# Designing a minibinder against an ABM domain-containing protein

The target, an ABM domain-containing protein from a candidate division KSB1 bacterium: MTILKLTVFIKPQKRTEFLQAMQSLILAAPPELGCLERAVYQRIDDENAYCCVQIWESQEKMAAHVNTDRFKALLGAIQVLGEKNELSQSVLYPLKAKAEIRP

The starting design, an 88-residue minibinder: MSEEELEEKKKELKESADYYYKFAKEGYKIYVNIKLKKGEISEEELKEKLKSFRREKKDVFIEKFKKKGYELGLSEEILKEEMEEVTQ

The predicted pose of the binder on its target:
Amino acid sequence: MTILKLTVFIKPQKRTEFLQAMQSLILAAPPELGCLERAVYQRIDDENAYCCVQIWESQEKMAAHVNTDRFKALLGAIQVLGEKNELSQSVLYPLKAKAEIRP
Amino acid sequence: MSEEELEEKKKELKESADYYYKFAKEGYKIYVNIKLKKGEISEEELKEKLKSFRREKKDVFIEKFKKKGYELGLSEEILKEEMEEVTQ
């Protein structure tokens, strides 16, 4: 599993436009095949700080999503709508629950 | 640094620059064209938005490019040459 994470600090005056862009470009479409989870979080202590998280079953399917016009348009928009941003990915190895021994 | 190591570092720098500058620039064009098709902006506004993007984001890109080049151990002279090629 692979996590795609986008953190964005939005200019206060641009927050409405950012939320509209996020809704129309990412959240309104049905999830693509191989997308296991898709969510947008706002920090409790900063109404202009957002974290967009996607969990993909493979890096190849995540890479195909990153190359869509919709995702590119969001990345381009936040360069103007935001103060700063960071796009990152990580590989997930699920922890076994109760039965796992951890030496 | 060997000639092979230098060329590999230059390639890594160029690939990084393609993601951060060219990719974002392409994406912004798509974004403002979507707004144009929705009638949210005029063609004149689209042209000004693209011009402003290039003007305002070049300095941010230059700083990120230099930082990556220094992390790769590249000299200022090499960074200037590679910068010209990427930013055209």

The site is mainly helical. On binder helix 1, Phe23, Tyr28, Ile30 and Tyr31 lie along the target stretch from Asp69 to Val80, while Tyr31 and Lys35 reach target Glu17. From helix 2, Phe53 and Lys57 meet target Gln79. All structures here are models, so every effect on binding is a prediction.

## The helices and their connecting loop

The mutant K35R/V60S/K67S is a better predicted binder than the start and becomes the best design so far. On helix 1, position 35 trades a salt bridge with target Glu17 for a hydrogen bond to target Gln20. Neither new serine on helix 2 makes steady contact. The pose shifts, bringing binder Tyr31 and Ile34 against target Leu25; this nonpolar contact may help, but no single mutation can be credited.

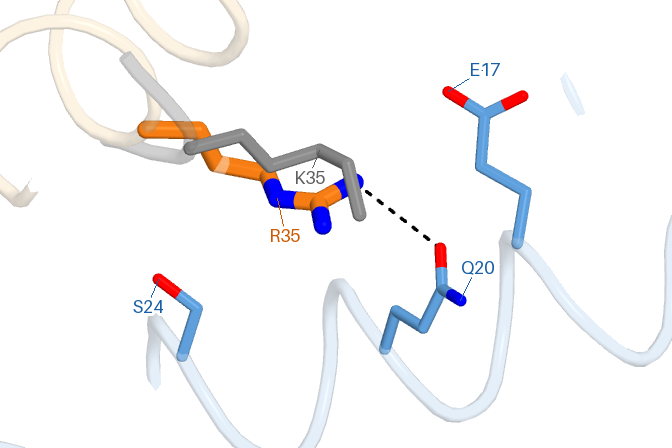
K35R near target Glu17, Gln20 and Ser24, with the old binder overlaid on the new pose (old side chain gray, new orange, target residues blue). Throughout, dashed lines are the polar contacts of just the one model drawn; the description keeps to bonds found in a majority of the models.

E40D/K49T/S52T is expected to be a much weaker binder than the best design so far. It yields no reliable pose, so only the old contacts offer clues: binder Glu40, in the loop, hydrogen-bonds to target Ser24, and Lys49 on helix 2 pairs with target Glu17. Shorter side chains may reach neither.

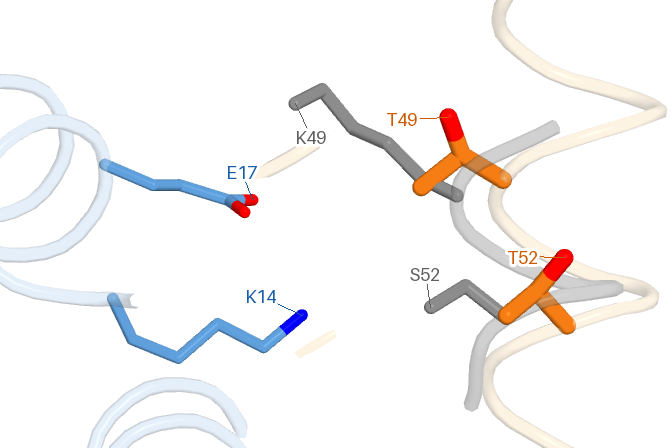
K49T and S52T overlaid on the earlier pose, near target Lys14 and Glu17.

Y19F/I30E/K57R gives a poorer predicted binder. Binder Phe19 lacks the hydroxyl for hydrogen bonding to target Gln79 and Asn85, and Arg57 loses the bond to the target's Gln79 backbone. Binder Glu30 puts a negative charge beside target Asp69, where isoleucine fitted without repulsion. Any of these could contribute.

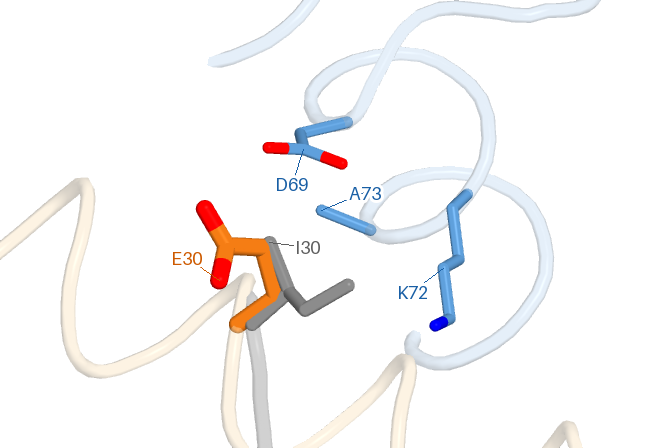
I30E with target Asp69, Lys72 and Ala73.

With E40D alone, the design is expected to be a weaker binder. Aspartate keeps the charge but is one methylene shorter, and the hydrogen bond to target Ser24 disappears, as does binder Ile34's contact with target Leu25. Reach seems to matter in this loop.

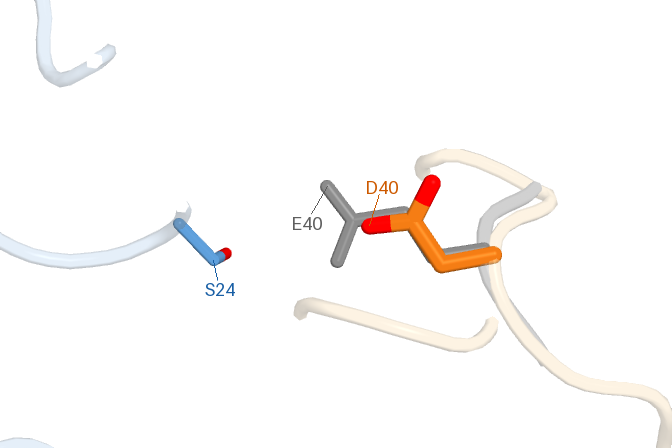
E40D with target Ser24.

Y28E/K49R/S52D is a far poorer predicted binder, and the model cannot place it with confidence. Binder Tyr28 had covered target Gly76 and Val80 and hydrogen-bonded to target Glu17. A carboxylate plausibly suits that nonpolar patch badly, though the helix 2 mutations may share the blame.

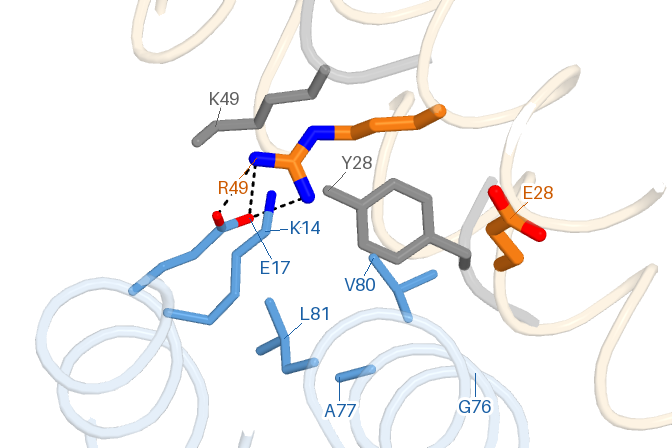
Y28E and K49R with target Lys14, Glu17, Gly76, Ala77, Val80 and Leu81.

K57S leaves predicted binding about the same and is not kept. The binder's hydrogen bond to the backbone of target Gln79 goes, while binder Phe23 gains contact with target Leu75. The lysine's bond appears dispensable.

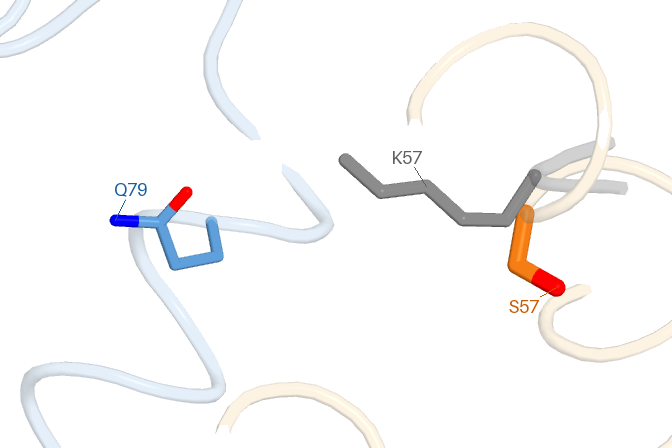
K57S with target Gln79.

## Target Gln79 and the neighboring strand

L46K/E63N/E71Q is expected to be a stronger binder and takes over as the best design so far. Of these helix 2 positions, only 63 meets the target: where glutamate had no steady partner, asparagine hydrogen-bonds to the backbone of target Glu83 and rests against Lys84. A neutral amide may approach this acidic spot more easily. The pose also shifts, with binder Tyr20 bonding to target Gln79, so the cause is not isolated.

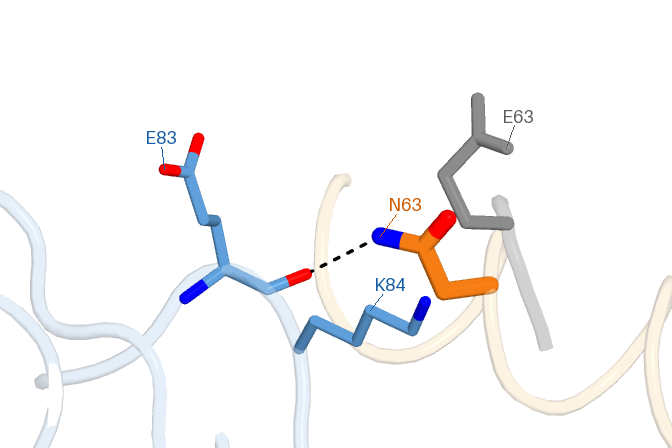
E63N with target Glu83 and Lys84, the old binder overlaid on the new pose.

A24G makes a better predicted binder and is carried forward. Either residue at this helix 1 position only grazes target Gly76 and Gln79. Nearby, however, binder Tyr20 swaps its earlier bond to target Gln79 for one involving the backbone and adds another to target Asn85. Glycine usually destabilizes helices, but here removing a methyl group may let the helix settle closer.

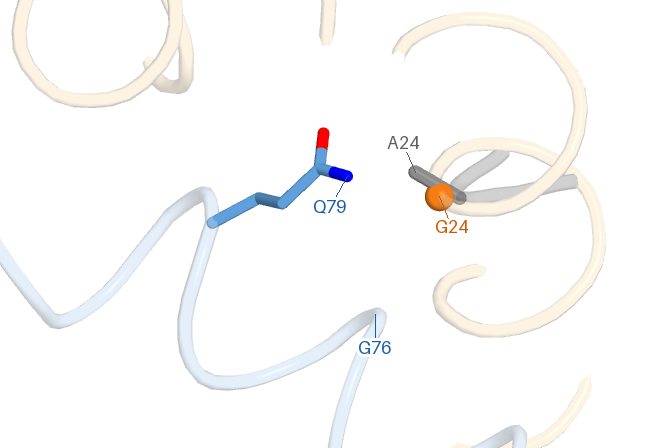
A24G with target Gly76 and Gln79.

Y28Q/K38I/K49R is expected to be a much weaker binder. Binder Gln28 still contacts target Gly76 and Val80 and adds a hydrogen bond to Gln79, while Ile38 loses a faint contact with target Ser24. Binder Arg49 pairs with target Glu17 but also approaches the positive Lys14. The pose shifts, and binder Tyr20, Phe23 and Ile30 each lose packing, which may outweigh the new polar bonds.

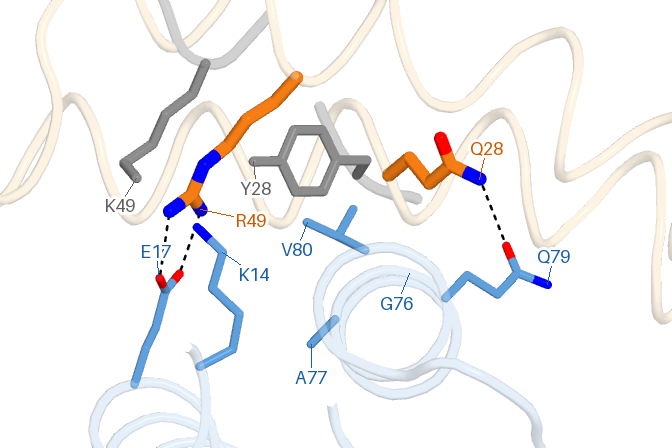
Y28Q and K49R with target Lys14, Glu17, Gly76, Ala77, Gln79 and Val80.

R35N/K57S is a better predicted binder and becomes the best design so far. Binder Asn35 gives up the salt bridge that arginine had by now formed with target Glu17. Binder Ser57 keeps contact with target Gln79, and Asp59 comes against target Glu83. These contacts do not readily explain the gain. K57S was neutral earlier, but in a different background, so R35N cannot take sole credit.

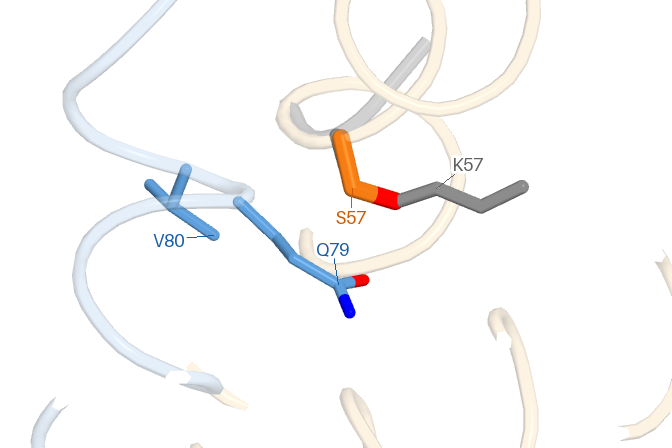
K57S with target Gln79 and Val80.

E56L/D59Q/N63L yields a far poorer predicted binder. All three helix 2 positions lose steady contact. Binder Glu56 had formed salt bridges with target Lys11 and Lys14, and Asn63 had bonded to the target strand. Leucine side chains can do neither, suggesting that this edge needs polar partners.

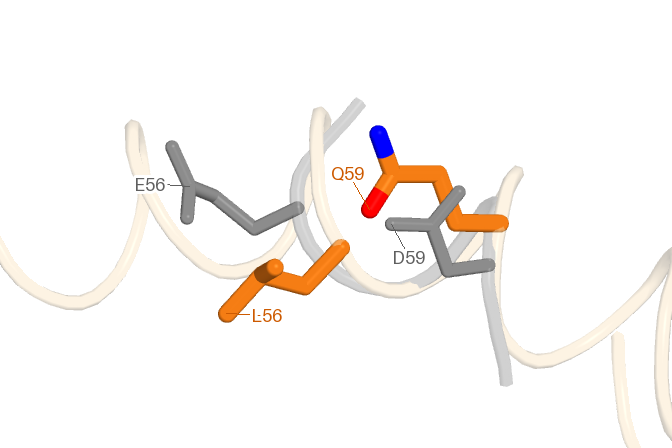
E56L and D59Q, with the old binder overlaid on the new pose and no target residue near enough to draw.

S57E/D59N is also expected to be a much weaker binder. Binder positions 57 and 59 lose touch with target Gln79 and Glu83, respectively, and neighboring Glu56 loses its backbone bond to target Lys11 and its salt bridge with Lys14. The new charge pattern may displace this part of helix 2.

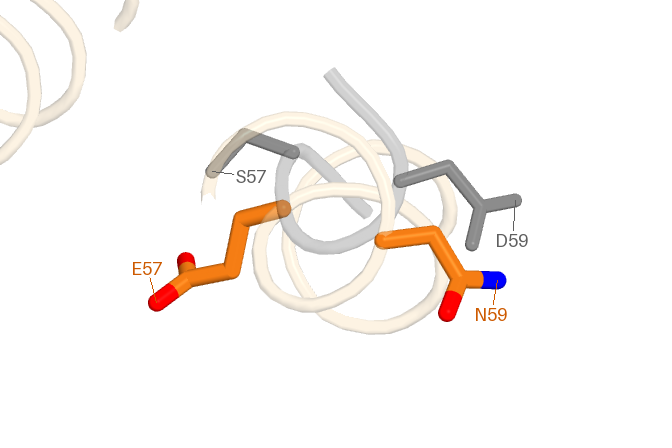
S57E and D59N, with the old binder overlaid on the new pose and no target residue within drawing range.

## The binder's aromatic face

Y20L/Y28F/E56D is a poorer predicted binder. Binder Leu20 only brushes target Gln79 and loses tyrosine's hydrogen bonds, whereas Phe28 preserves the packing on target Gly76 and Val80. Binder Asp56 keeps the backbone bond to target Lys11 but forms no salt bridge with Lys11 or Lys14, probably for lack of reach. The contacts thus point more to positions 20 and 56 than to 28.

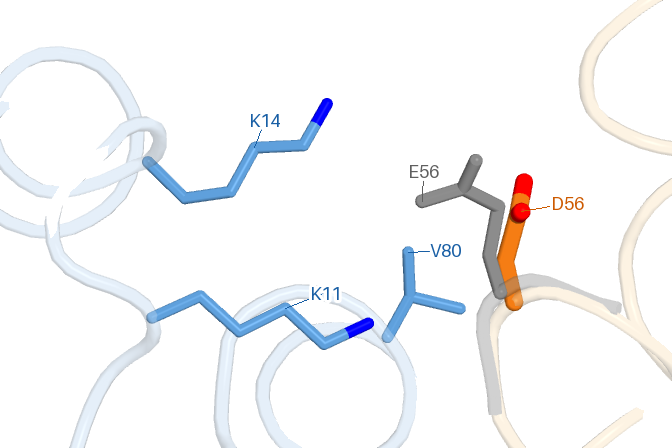
E56D with target Lys11, Lys14 and Val80.

With F53L/S60G, the design is expected to be a far weaker binder. Binder Phe53 had covered target Gln79 and Val80; leucine just skims Val80. Binder Ser60, by now resting on target Gln79 and bonded to Asn85, loses its hydroxyl. Both mutations remove material around target Gln79, and glycine may also loosen helix 2.

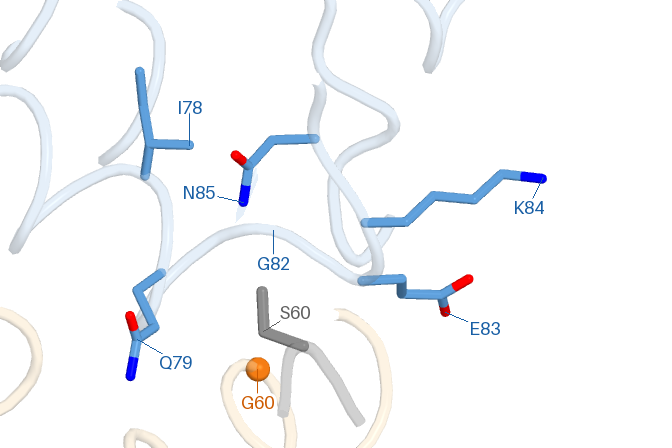
S60G with target Ile78, Gln79, Gly82, Glu83, Lys84 and Asn85.

Y31V alone produces a much poorer predicted binder. Binder Tyr31 spans target Ala21, Leu25, Ala73 and Ala77 and hydrogen-bonds to Glu17. Valine retains only Ala73 and Ala77. The site apparently needs a large ring with a polar tip to link these target helices.

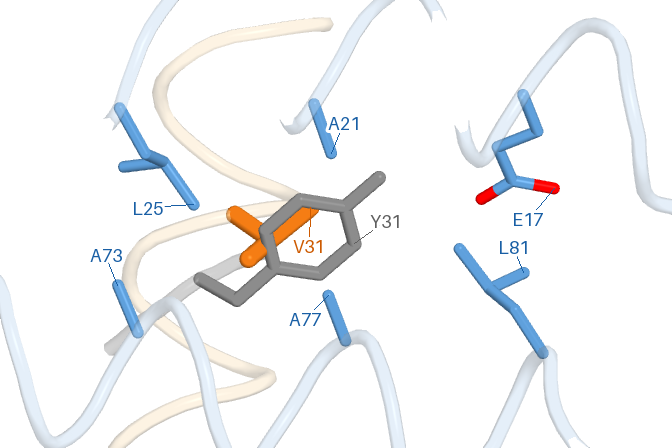
Y31V with target Glu17, Ala21, Leu25, Ala73, Ala77 and Leu81.

G24A/I30S is expected to be a weaker binder. The restored methyl presses on target Gln79, and binder Tyr20 loses the bonds it gained with glycine, consistent with crowding. Binder Ser30 also abandons most of isoleucine's contact with target Asp69, Lys72 and Ala73, so both mutations may cost something.

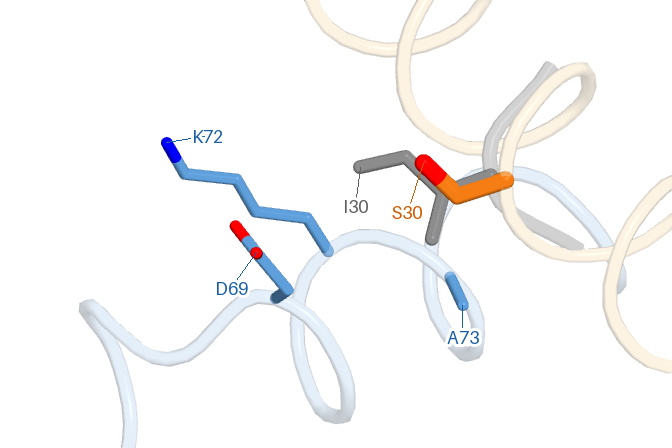
I30S with target Asp69, Lys72 and Ala73.

Y31R/F53I is a far poorer predicted binder, with no dependable pose. It removes the binder rings that covered target Ala21, Leu25, Ala73 and Ala77, and Gln79 and Val80. Arginine is long, but its charge probably suits the largely nonpolar space around binder position 31 poorly.

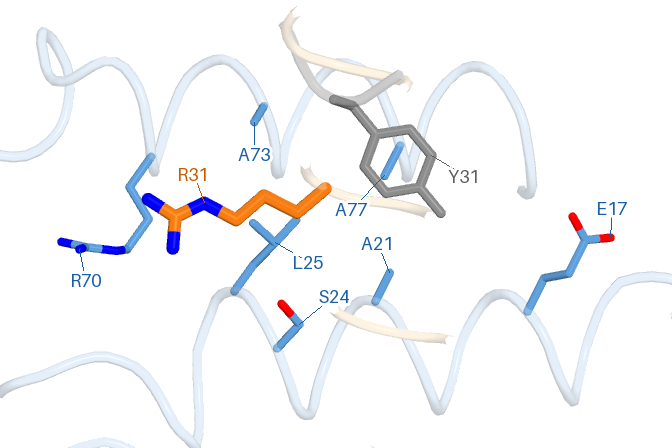
Y31R with target Glu17, Ala21, Ser24, Leu25, Arg70, Ala73 and Ala77.

## The whole interface

The best design overall carries A24G/K35N/L46K/K57S/V60S/E63N/K67S/E71Q. It is expected to be a much stronger binder than the start, and its modeled interface is confident.

Its sequence: MSEEELEEKKKELKESADYYYKFGKEGYKIYVNINLKKGEISEEEKKEKLKSFRRESKDSFINKFKSKGYQLGLSEEILKEEMEEVTQ

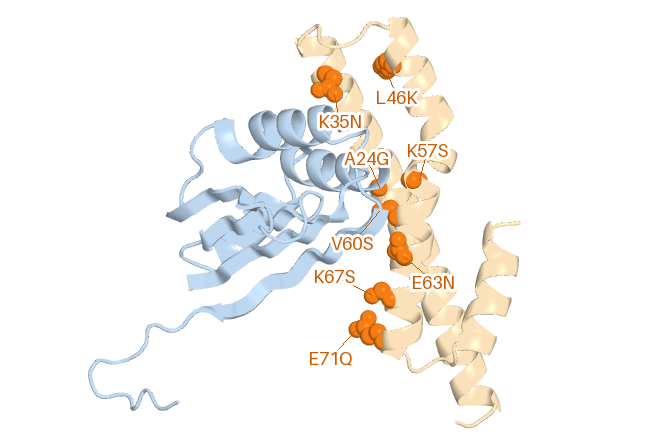
The final complex, with the target pale blue, the binder pale orange and side chains that differ from the start as orange spheres.

The predictions favor a binder that covers the target's helical face with large nonpolar side chains. Tyr31, over target Ala21, Leu25, Ala73 and Ala77, has the clearest support. Binder Ile30 beside target Ala73, and aromatic rings at 28 and 53 against target Val80, also seem useful, though they were only tested in combinations. Binder Phe23, on target Lys72 and Leu75, was never varied.

Around target Gln79, the models prefer glycine at binder position 24, apparently making room for Tyr20, and accommodate serine at 57 and 60. At the edges, they favor polar binder groups of suitable length: Glu56 for target Lys11 and Lys14, Lys49 for Glu17, Asn63 for the strand backbone, and glutamate over aspartate at 40.

They argue against shrinking the aromatic residues, placing negative charge beside target Asp69 or over Gly76 and Val80, and putting leucine on the polar edge of helix 2. Some polar contacts appear optional, including the salt bridge from binder position 35.